# Design review: a minibinder for the Pseudokineococcus lusitanus anti-anti-sigma factor

The target is the anti-anti-sigma factor of Pseudokineococcus lusitanus.

Target sequence: MSAAGQDPAGVGTGSEQQPLRAAVHVDPADPERLWLTGDVDLHAVEAAGTGLWEALRGVRVVEAGGVTFMDSTGLRCLTAAMGGARLAGVRLTVVDPPPQVRHVLRVSGVEALVDVVEDGGPAPG

Starting binder sequence: PPSARIAFEALTILREDAGSAKDPKFRKALAELAKPALKRFVEKVKKSGGSPEELKLLQEAIDFFREVFKEN

Predicted complex (target, then binder):
Amino acid sequence: MSAAGQDPAGVGTGSEQQPLRAAVHVDPADPERLWLTGDVDLHAVEAAGTGLWEALRGVRVVEAGGVTFMDSTGLRCLTAAMGGARLAGVRLTVVDPPPQVRHVLRVSGVEALVDVVEDGGPAPG
Amino acid sequence: PPSARIAFEALTILREDAGSAKDPKFRKALAELAKPALKRFVEKVKKSGGSPEELKLLQEAIDFFREVFKEN
């Protein structure tokens, strides 16, 4: 006896798997570039490993265009990177911050401490 | 998340990170970030009247960063 309408297709779309895009990681080819994607929260930061905090001090560019959610942990990454950039005498650049990231920067009072660059703008080449 | 909560979290984060920073130059850099953040937060509290919790957190942040800045 089979309920023909009952689809056991447990074949997920796989859209929730993104093994190659960690939510928080420093670009392996460019230690000055930090990638933020998806949900930037405590789990994402922990998954990036304890070496993240030291690496953040060398970050100069944050690619934020893929962020879908950010809480205080994500803000912590940004302020650590801002601190490192300030120590080096430069300003942190944040690329394509979506509205929720811009809102966090504005409300936290640190928006003036970063340079925001929109999509397609930074082609210094 | 609500705007007031994010503003409190920014100052809390800077306090925690500056408090645990082993490199005194990095600690000072974080304390310098706190100056404009505190200024922005003070302006917000003055305009909105600040809740008792906001005022307490603001005072604690001011005192803490004043101490960090003086260690230099």
């Amino acid at each position: 006896m089979s309920a023909a309408g009952q689809d056991p297709a447990g074949v997920g779309t796989g859209s929730e798997q993104q093994p190659l895009r960690a939510a928080v990681h420093v670009d392996p080819a460019d230690p000055e570039r930090l990638w933020l994607t998806g949900d930037v929260d405590l789990h994402a930061v922990e998954a990036a490993g304890t070496g993240l905090w030291e690496a953040l001090r060398g970050v100069r560019v944050v690619e934020a265009g893929g962020v879908t959610f950010m809480d205080s942990t994500g803000l912590r990454c940004l302020t650590a990177a801002m601190g490192g950039a300030r120590l080096a005498g430069v300003r942190l650049t944040v690329v394509d911050p979506p509205p929720q990231v811009r809102h966090v920067l504005r409300v936290s009072g640190v928006e003036a401490l970063v340079d925001v660059v929109e999509d397609g703008g930074p082609a210094p080449g | 998340p609500p705007s007031a909560r994010i503003a409190f979290e920014a100052l809390t984060i800077l306090r925690e990170d500056a408090g645990s920073a082993k490199d005194p130059k990095f600690r000072k850099a974080l304390a310098e970030l706190a100056k404009p953040a505190l200024k922005r937060f003070v302006e917000k509290v003055k305009k909105s009247g600040g809740s008792p919790e906001e005022l307490k957190l603001l005072q604690e942040a001011i005192d803490f960063f004043r101490e960090v800045f003086k260690e230099n």

All structures and binding effects described here are computed predictions, not measurements.

## 1. Positions 6 and 71

The first variant puts alanine in place of binder Ile6 and glutamine in place of Glu71. Ile6, in helix 1, rests against target Val104, Val107 and Ser108, while Glu71, in a loop, has no lasting contact.

When these replacements are introduced, the predicted complex is weaker, so the starting design remains the baseline. Ala6 no longer reaches Val104, and Gln71 stays clear of the target. Lost hydrophobic packing is the likelier cause.

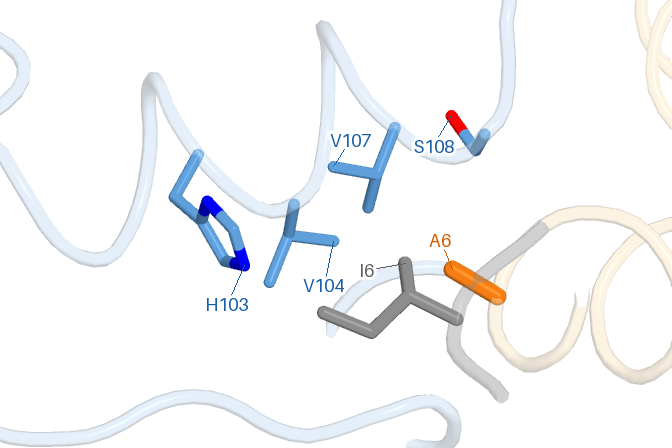
Alanine in place of Ile6 near target Val104, Val107 and Ser108, with the old side chain gray, the new one orange and target residues blue. Each close-up shows one of several predicted models, with close polar atoms joined by dashes; the description keeps to bonds found in a majority of the models.

## 2. Positions 9 and 10

Helix 1 takes glutamine in place of Glu9, which touches target Ser72, and threonine in place of Ala10, which touches target Ser108.

If you make both replacements, predicted binding goes up, and this variant becomes the baseline. Both residues keep their partners, so the contacts do not explain the gain.

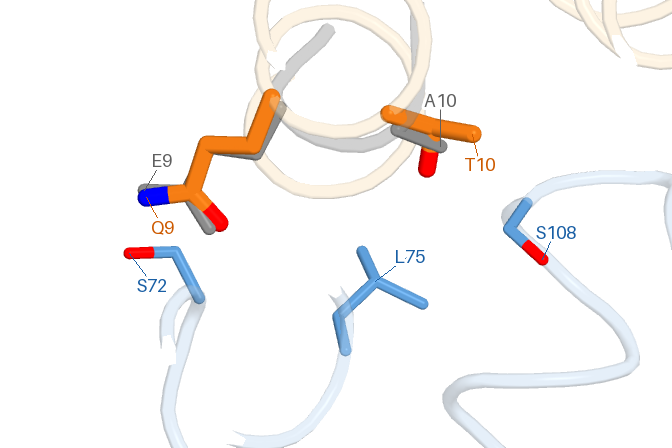
Glutamine in place of Glu9 and threonine in place of Ala10, near target Ser72, Leu75 and Ser108.

## 3. Positions 17 and 30

Asparagine goes in place of Asp17, which forms a salt bridge from helix 1 to target Arg76. Arginine goes in place of Leu30, which grazes target Thr79 and Gly83 from helix 2.

This binder is predicted to stick far worse than the baseline. It cannot be placed reliably on the target, so its contacts are unknown. Neutralizing the aspartate and putting charge where leucine sat could both contribute.

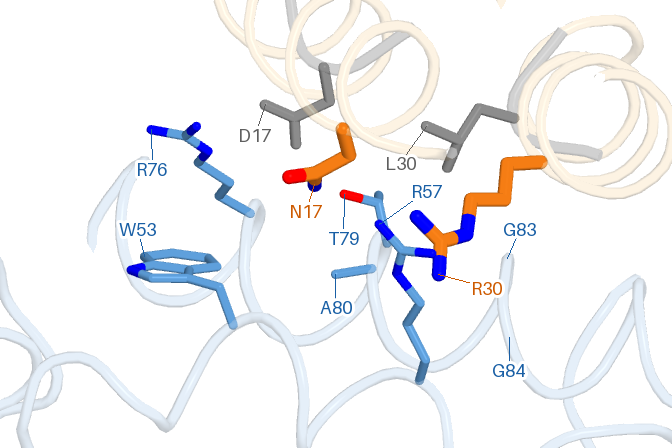
Asparagine in place of Asp17 and arginine in place of Leu30, overlaid on the earlier pose near target Arg76, Thr79 and Gly83.

## 4. Positions 37 and 40

Helix 2 receives aspartate in place of Ala37, which brushes target Ser108, and isoleucine in place of Arg40, which lies against target Gly109.

The variant is expected to lose much of its affinity. No dependable binding geometry emerges, though a carboxylate at position 37 may be costly to bury against this uncharged patch.

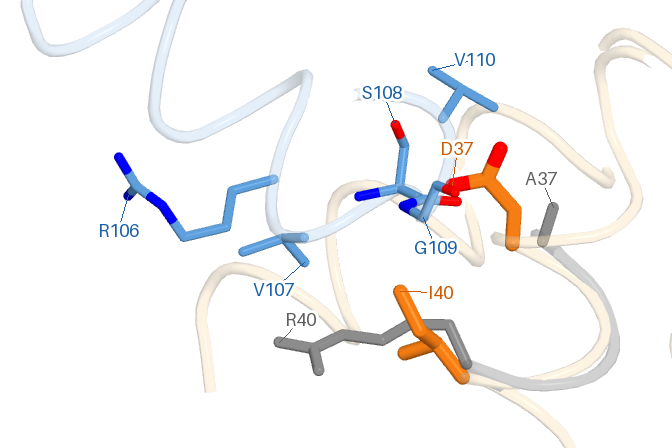
Aspartate in place of Ala37 and isoleucine in place of Arg40, overlaid on the earlier pose near target Ser108, Gly109 and Val110.

## 5. Positions 14 and 29

This variant has glutamine in place of Leu14, which meets target Thr79 from helix 1, and threonine in place of Ala29, which meets target Gly83, Arg86 and Leu87 from helix 2.

The predicted effect is much weaker binding. The bound arrangement is uncertain, but glutamine may spoil a hydrophobic contact, and branched threonine may crowd a space that fits alanine.

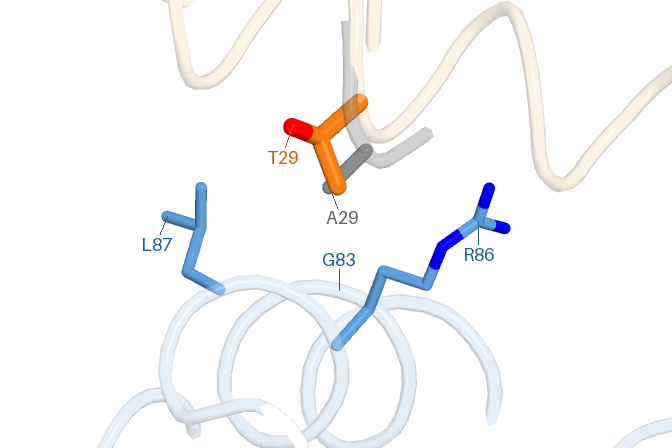
Threonine in place of Ala29, near target Gly83, Arg86 and Leu87.

## 6. Positions 26 and 37

Helix 2 takes tyrosine in place of Phe26 and leucine in place of Ala37. The phenyl ring lies against target Arg57, Gly83 and Leu87, while the alanine only skims target Ser108.

With these replacements, the modelled complex is tighter, and both join the baseline. Tyr26 keeps Arg57 and Gly83 and hydrogen-bonds to the backbone of target Ala80. Leu37 reaches target Gly109 and Leu113, although binder Leu33 leaves target Thr79. The hydrogen bond, the added hydrophobic packing or both may account for the gain.

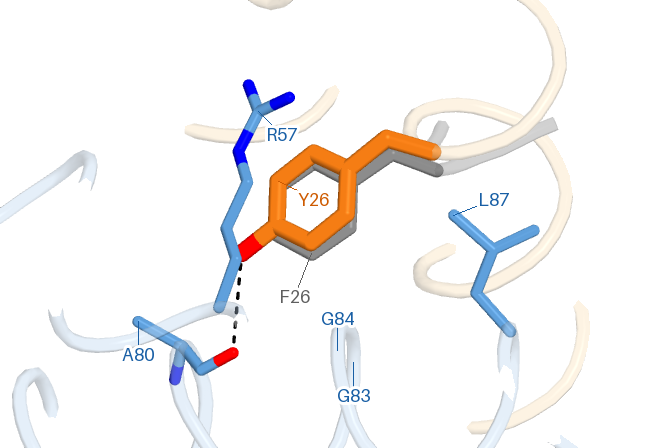
Tyrosine in place of Phe26, near target Arg57, Ala80 and Gly83.

## 7. Positions 17 and 26

Glutamate goes in place of Asp17, the partner of target Arg76, and arginine in place of Tyr26, which engages target Arg57, Ala80 and Gly83.

If you make these replacements, computed binding goes down. Glu17 loses the salt bridge and merely grazes Ala80, suggesting that length matters as well as charge. Arg26 gives up the hydrogen bond and brings a like charge close to Arg57. A new contact between binder Ile13 and target Thr79 apparently cannot compensate.

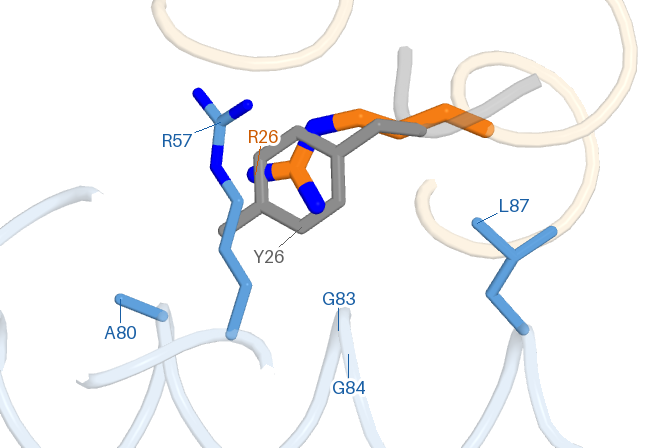
Arginine in place of Tyr26, near target Arg57, Ala80 and Gly83.

## 8. Positions 3 and 36

The binder receives alanine in place of Ser3, which touches target Val107 from helix 1, and glutamate in place of Pro36, which touches target Leu113 from helix 2.

It is predicted to stick better than the baseline, and replaces it. Both positions keep their partners, while binder Leu37 gains target Val110 and binder Arg40 moves from target Gly109 to Ala112. Removing a proline may let helix 2 settle better, though alanine also favors helices and neither replacement is tested alone.

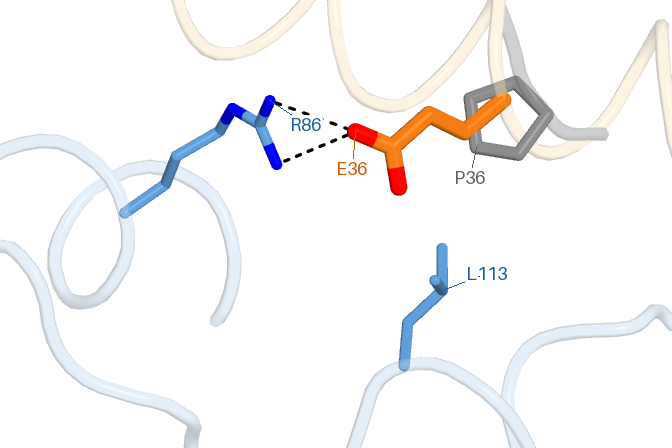
Glutamate in place of Pro36, near target Arg86 and Leu113.

## 9. Positions 2 and 6

Helix 1 takes glutamate in place of Pro2, which has no regular target partner, and alanine in place of Ile6, which now rests on target Val107 and Ser108.

The variant is expected to lose affinity. Glu2 hydrogen-bonds to target His103 and Ala6 keeps both neighbors, but binder Thr10 loses target Ser108 and binder Leu37 loses target Val110. As in variant 1, a smaller side chain at position 6 probably loosens the packing.

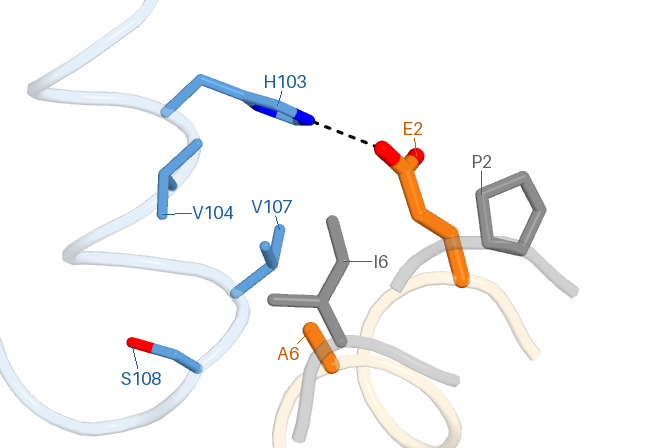
Glutamate in place of Pro2 and alanine in place of Ile6, near target His103, Val107 and Ser108.

## 10. Positions 12 and 25

Serine goes in place of Thr12, a helix 1 residue without a stable target contact, and glycine in place of Lys25, which leans on target Leu87 from helix 2.

Predicted binding gets neither stronger nor weaker, and the baseline stands. Ser12 stays off the target and Gly25 scarcely reaches Leu87, suggesting that the lysine contact contributes little.

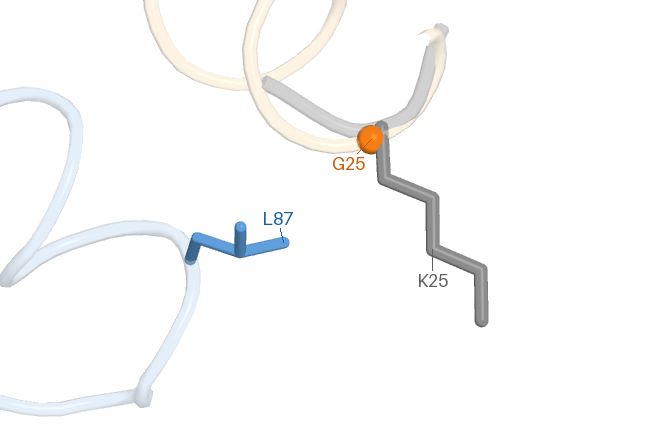
Glycine in place of Lys25, near target Leu87.

## 11. Positions 26 and 29

This variant has glutamate in place of Tyr26 and tryptophan in place of Ala29. The tyrosine contacts target Arg57, Ala80, Gly83 and Gly84, and the alanine contacts target Gly83, Arg86 and Leu87.

When both are introduced, the modelled complex is far weaker. Glu26 forms a salt bridge with Arg57 but loses the ring's packing and hydrogen bond. Trp29 meets target Met82, Gly83 and Arg86, while binder Glu32 and Leu33 lose their packing against Arg86, and binder Gln9 leaves target Ser72. The bulky indole may wedge the surfaces apart.

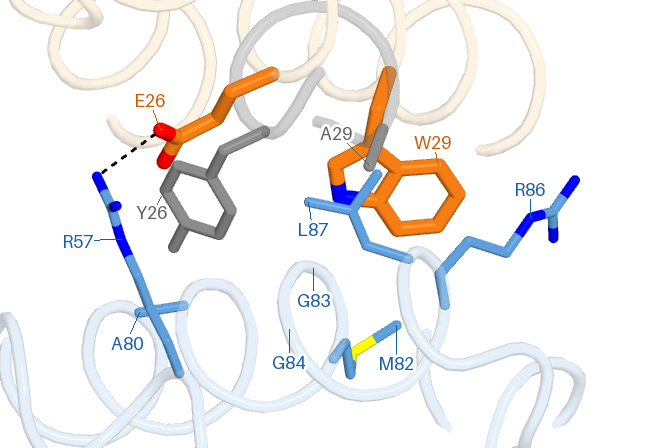
Glutamate in place of Tyr26 and tryptophan in place of Ala29, near target Arg57, Met82, Gly83 and Arg86.

## 12. Positions 25 and 47

Helix 2 takes glycine in place of Lys25, the neighbor of target Leu87, and arginine in place of Lys47, which has no persistent target contact.

If you make this pair, predicted binding stays about level, and neither is kept. Gly25 again just brushes Leu87, and Arg47 finds no partner. The side chain at position 25 appears dispensable.

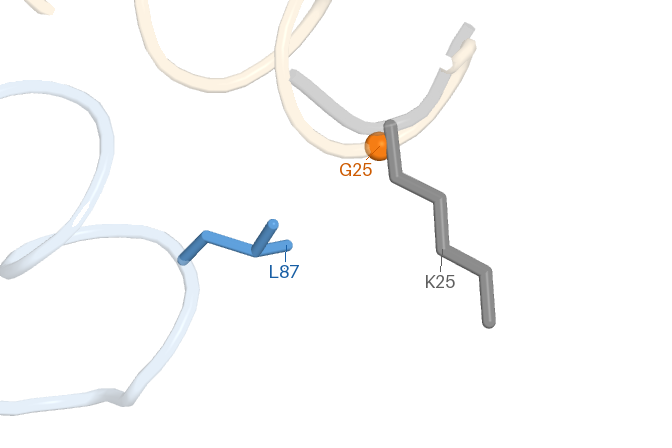
Glycine in place of Lys25, beside target Leu87.

## 13. Positions 7 and 10

Helix 1 receives serine in place of Ala7, which lightly touches target Val107 and Ser108, and valine in place of Thr10, which sits against Ser108.

This binder is predicted to stick about as well as the baseline, which is retained. Ser7 hydrogen-bonds to the Val107 backbone, and Val10 shifts to target Leu75. Binder Ile6 regains target Val104, and binder Asp23 forms a salt bridge with target Arg57. Valine probably fits because it matches threonine in size, but why the added contacts bring no gain is unclear.

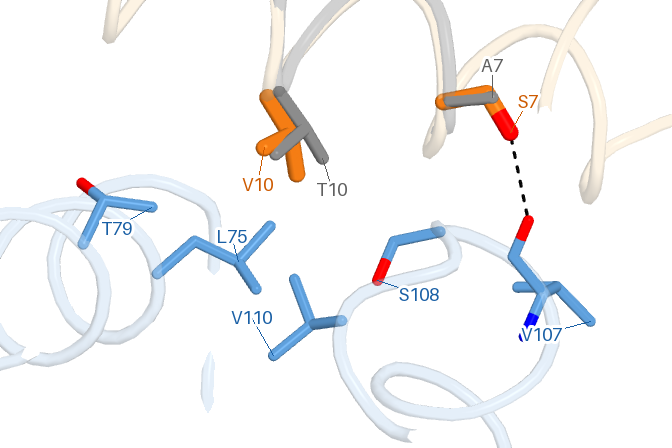
Serine in place of Ala7 and valine in place of Thr10, near target Leu75, Val107 and Ser108.

## 14. Positions 36 and 44

In helix 2, alanine goes in place of Glu36, which lies against target Leu113, and aspartate in place of Lys44, which skims target Arg106 and Val107.

The variant is expected to keep roughly the baseline's affinity and is not adopted. Ala36 still meets Leu113, and Asp44 grazes Val107. Binder Gln9 gains a hydrogen bond to target Ser72 and binder Arg40 regains target Gly109, while binder Ala29 loses target Leu87. Position 36 seems not to need a charge.

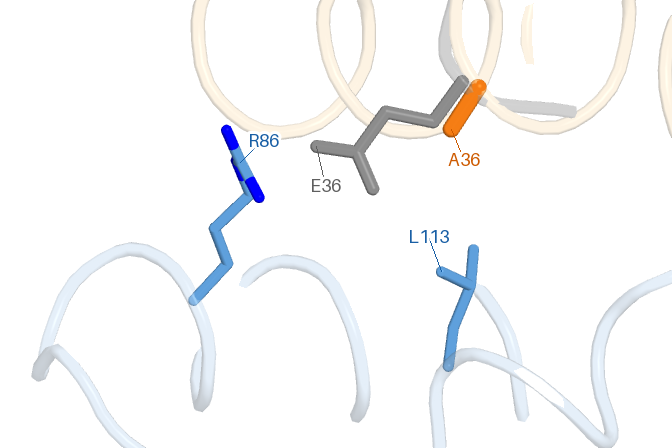
Alanine in place of Glu36, near target Arg86 and Leu113.

## 15. Positions 9 and 10

The binder takes arginine in place of Gln9, which touches target Ser72, and tyrosine in place of Thr10, which touches target Ser108.

The predicted effect is that binding gets far weaker. Arg9 keeps Ser72, and Tyr10 spreads across target Leu75, Ser108 and Val110, yet binder Glu32 and Leu33 no longer pack against target Arg86. The large ring may tilt the binder, and added positive charge may be unwelcome on this arginine-rich face.

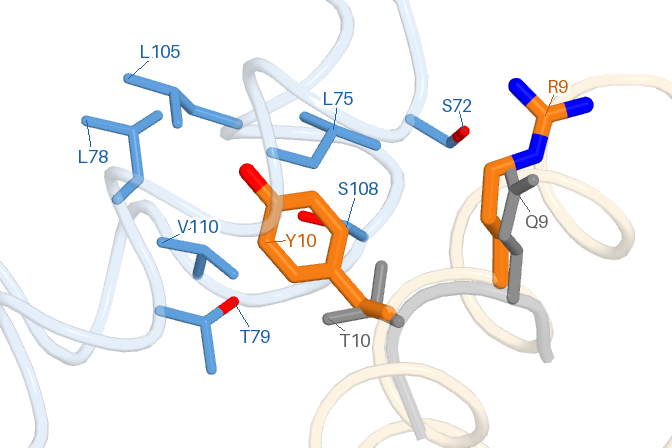
Arginine in place of Gln9 and tyrosine in place of Thr10, near target Ser72, Leu75, Ser108 and Val110.

## 16. Positions 3 and 36

Tyrosine goes in place of Ala3, which contacts target Val107, and leucine in place of Glu36, which contacts target Leu113.

With both introduced, the modelled complex is about as tight as before, and the baseline is unchanged. Each residue keeps its partner. Glutamate, alanine and leucine all serve at position 36, consistent with proline removal having helped in variant 8.

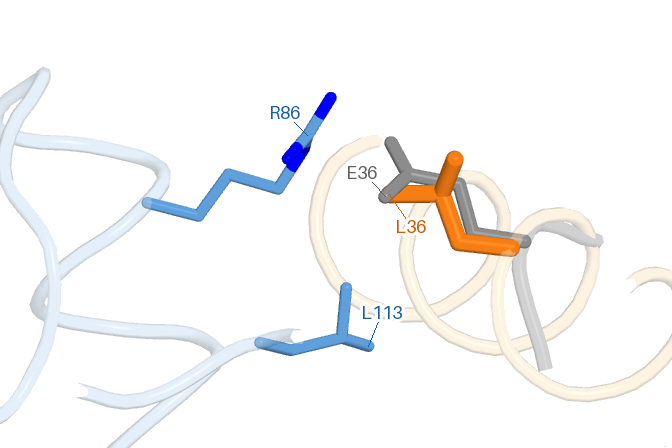
Leucine in place of Glu36, near target Arg86 and Leu113.

## 17. Positions 26 and 30

Helix 2 takes glutamate in place of Tyr26, which engages target Arg57, Ala80, Gly83 and Gly84, and threonine in place of Leu30, which brushes target Thr79 and Gly83.

If you make these replacements, predicted binding drops sharply. Glu26 forms a salt bridge with Arg57 and touches target Leu87, while Thr30 has no lasting contact. Packing is lost between binder Asp17 and target Arg76, and between binder Ala29 and Gly83. As in variant 11, a charge pair seems a poor substitute for the ring, though losing Leu30 may also matter.

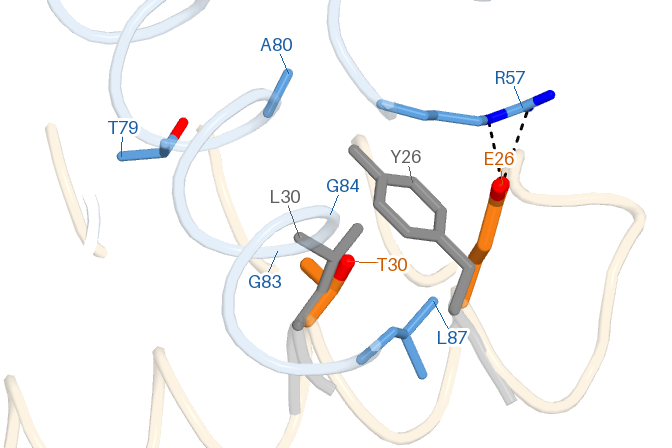
Glutamate in place of Tyr26 and threonine in place of Leu30, near target Arg57, Thr79, Gly83 and Leu87.

## The resulting design and what the target wants

Variant 8 is the best design, with far better predicted binding than the start. It carries Ala3, Gln9, Thr10, Tyr26, Glu36 and Leu37, and its interface is modelled with confidence.

Final sequence: PPAARIAFQTLTILREDAGSAKDPKYRKALAELAKELLKRFVEKVKKSGGSPEELKLLQEAIDFFREVFKEN

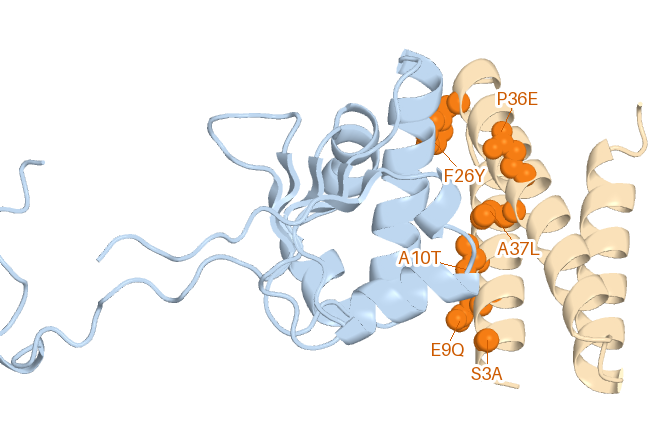
The whole final complex, with the target pale blue, the binder pale orange and side chains that differ from the start as orange spheres.

On binder helix 1, the predictions favor a sizeable hydrophobic residue at position 6 against target Val107, and a compact threonine or valine at 10. Nonpolar Ile13 and Leu14 cover the target helix from Ser72 to Thr79, and aspartate at 17 pairs with target Arg76.

On helix 2, they favor tyrosine at 26, lying over target Gly83 and Gly84 and bonding to the Ala80 backbone, with a small residue at 29 and leucine at 30. Binder Glu32 and Leu33 hold target Arg86, and leucine at 37 covers target Gly109, Val110 and Leu113. Positions 3, 25 and 36 are permissive, although proline at 36 is probably best avoided.

Because replacements come in pairs, these individual preferences are inferences. The predictions disfavor shrinking position 6, bulky rings at 10 or 29, polar residues at 14 or 30, charge at 26 or 37, and even conservative replacements for Asp17. New contacts appear to be worth little when they displace those already holding the binder's two helices on the target.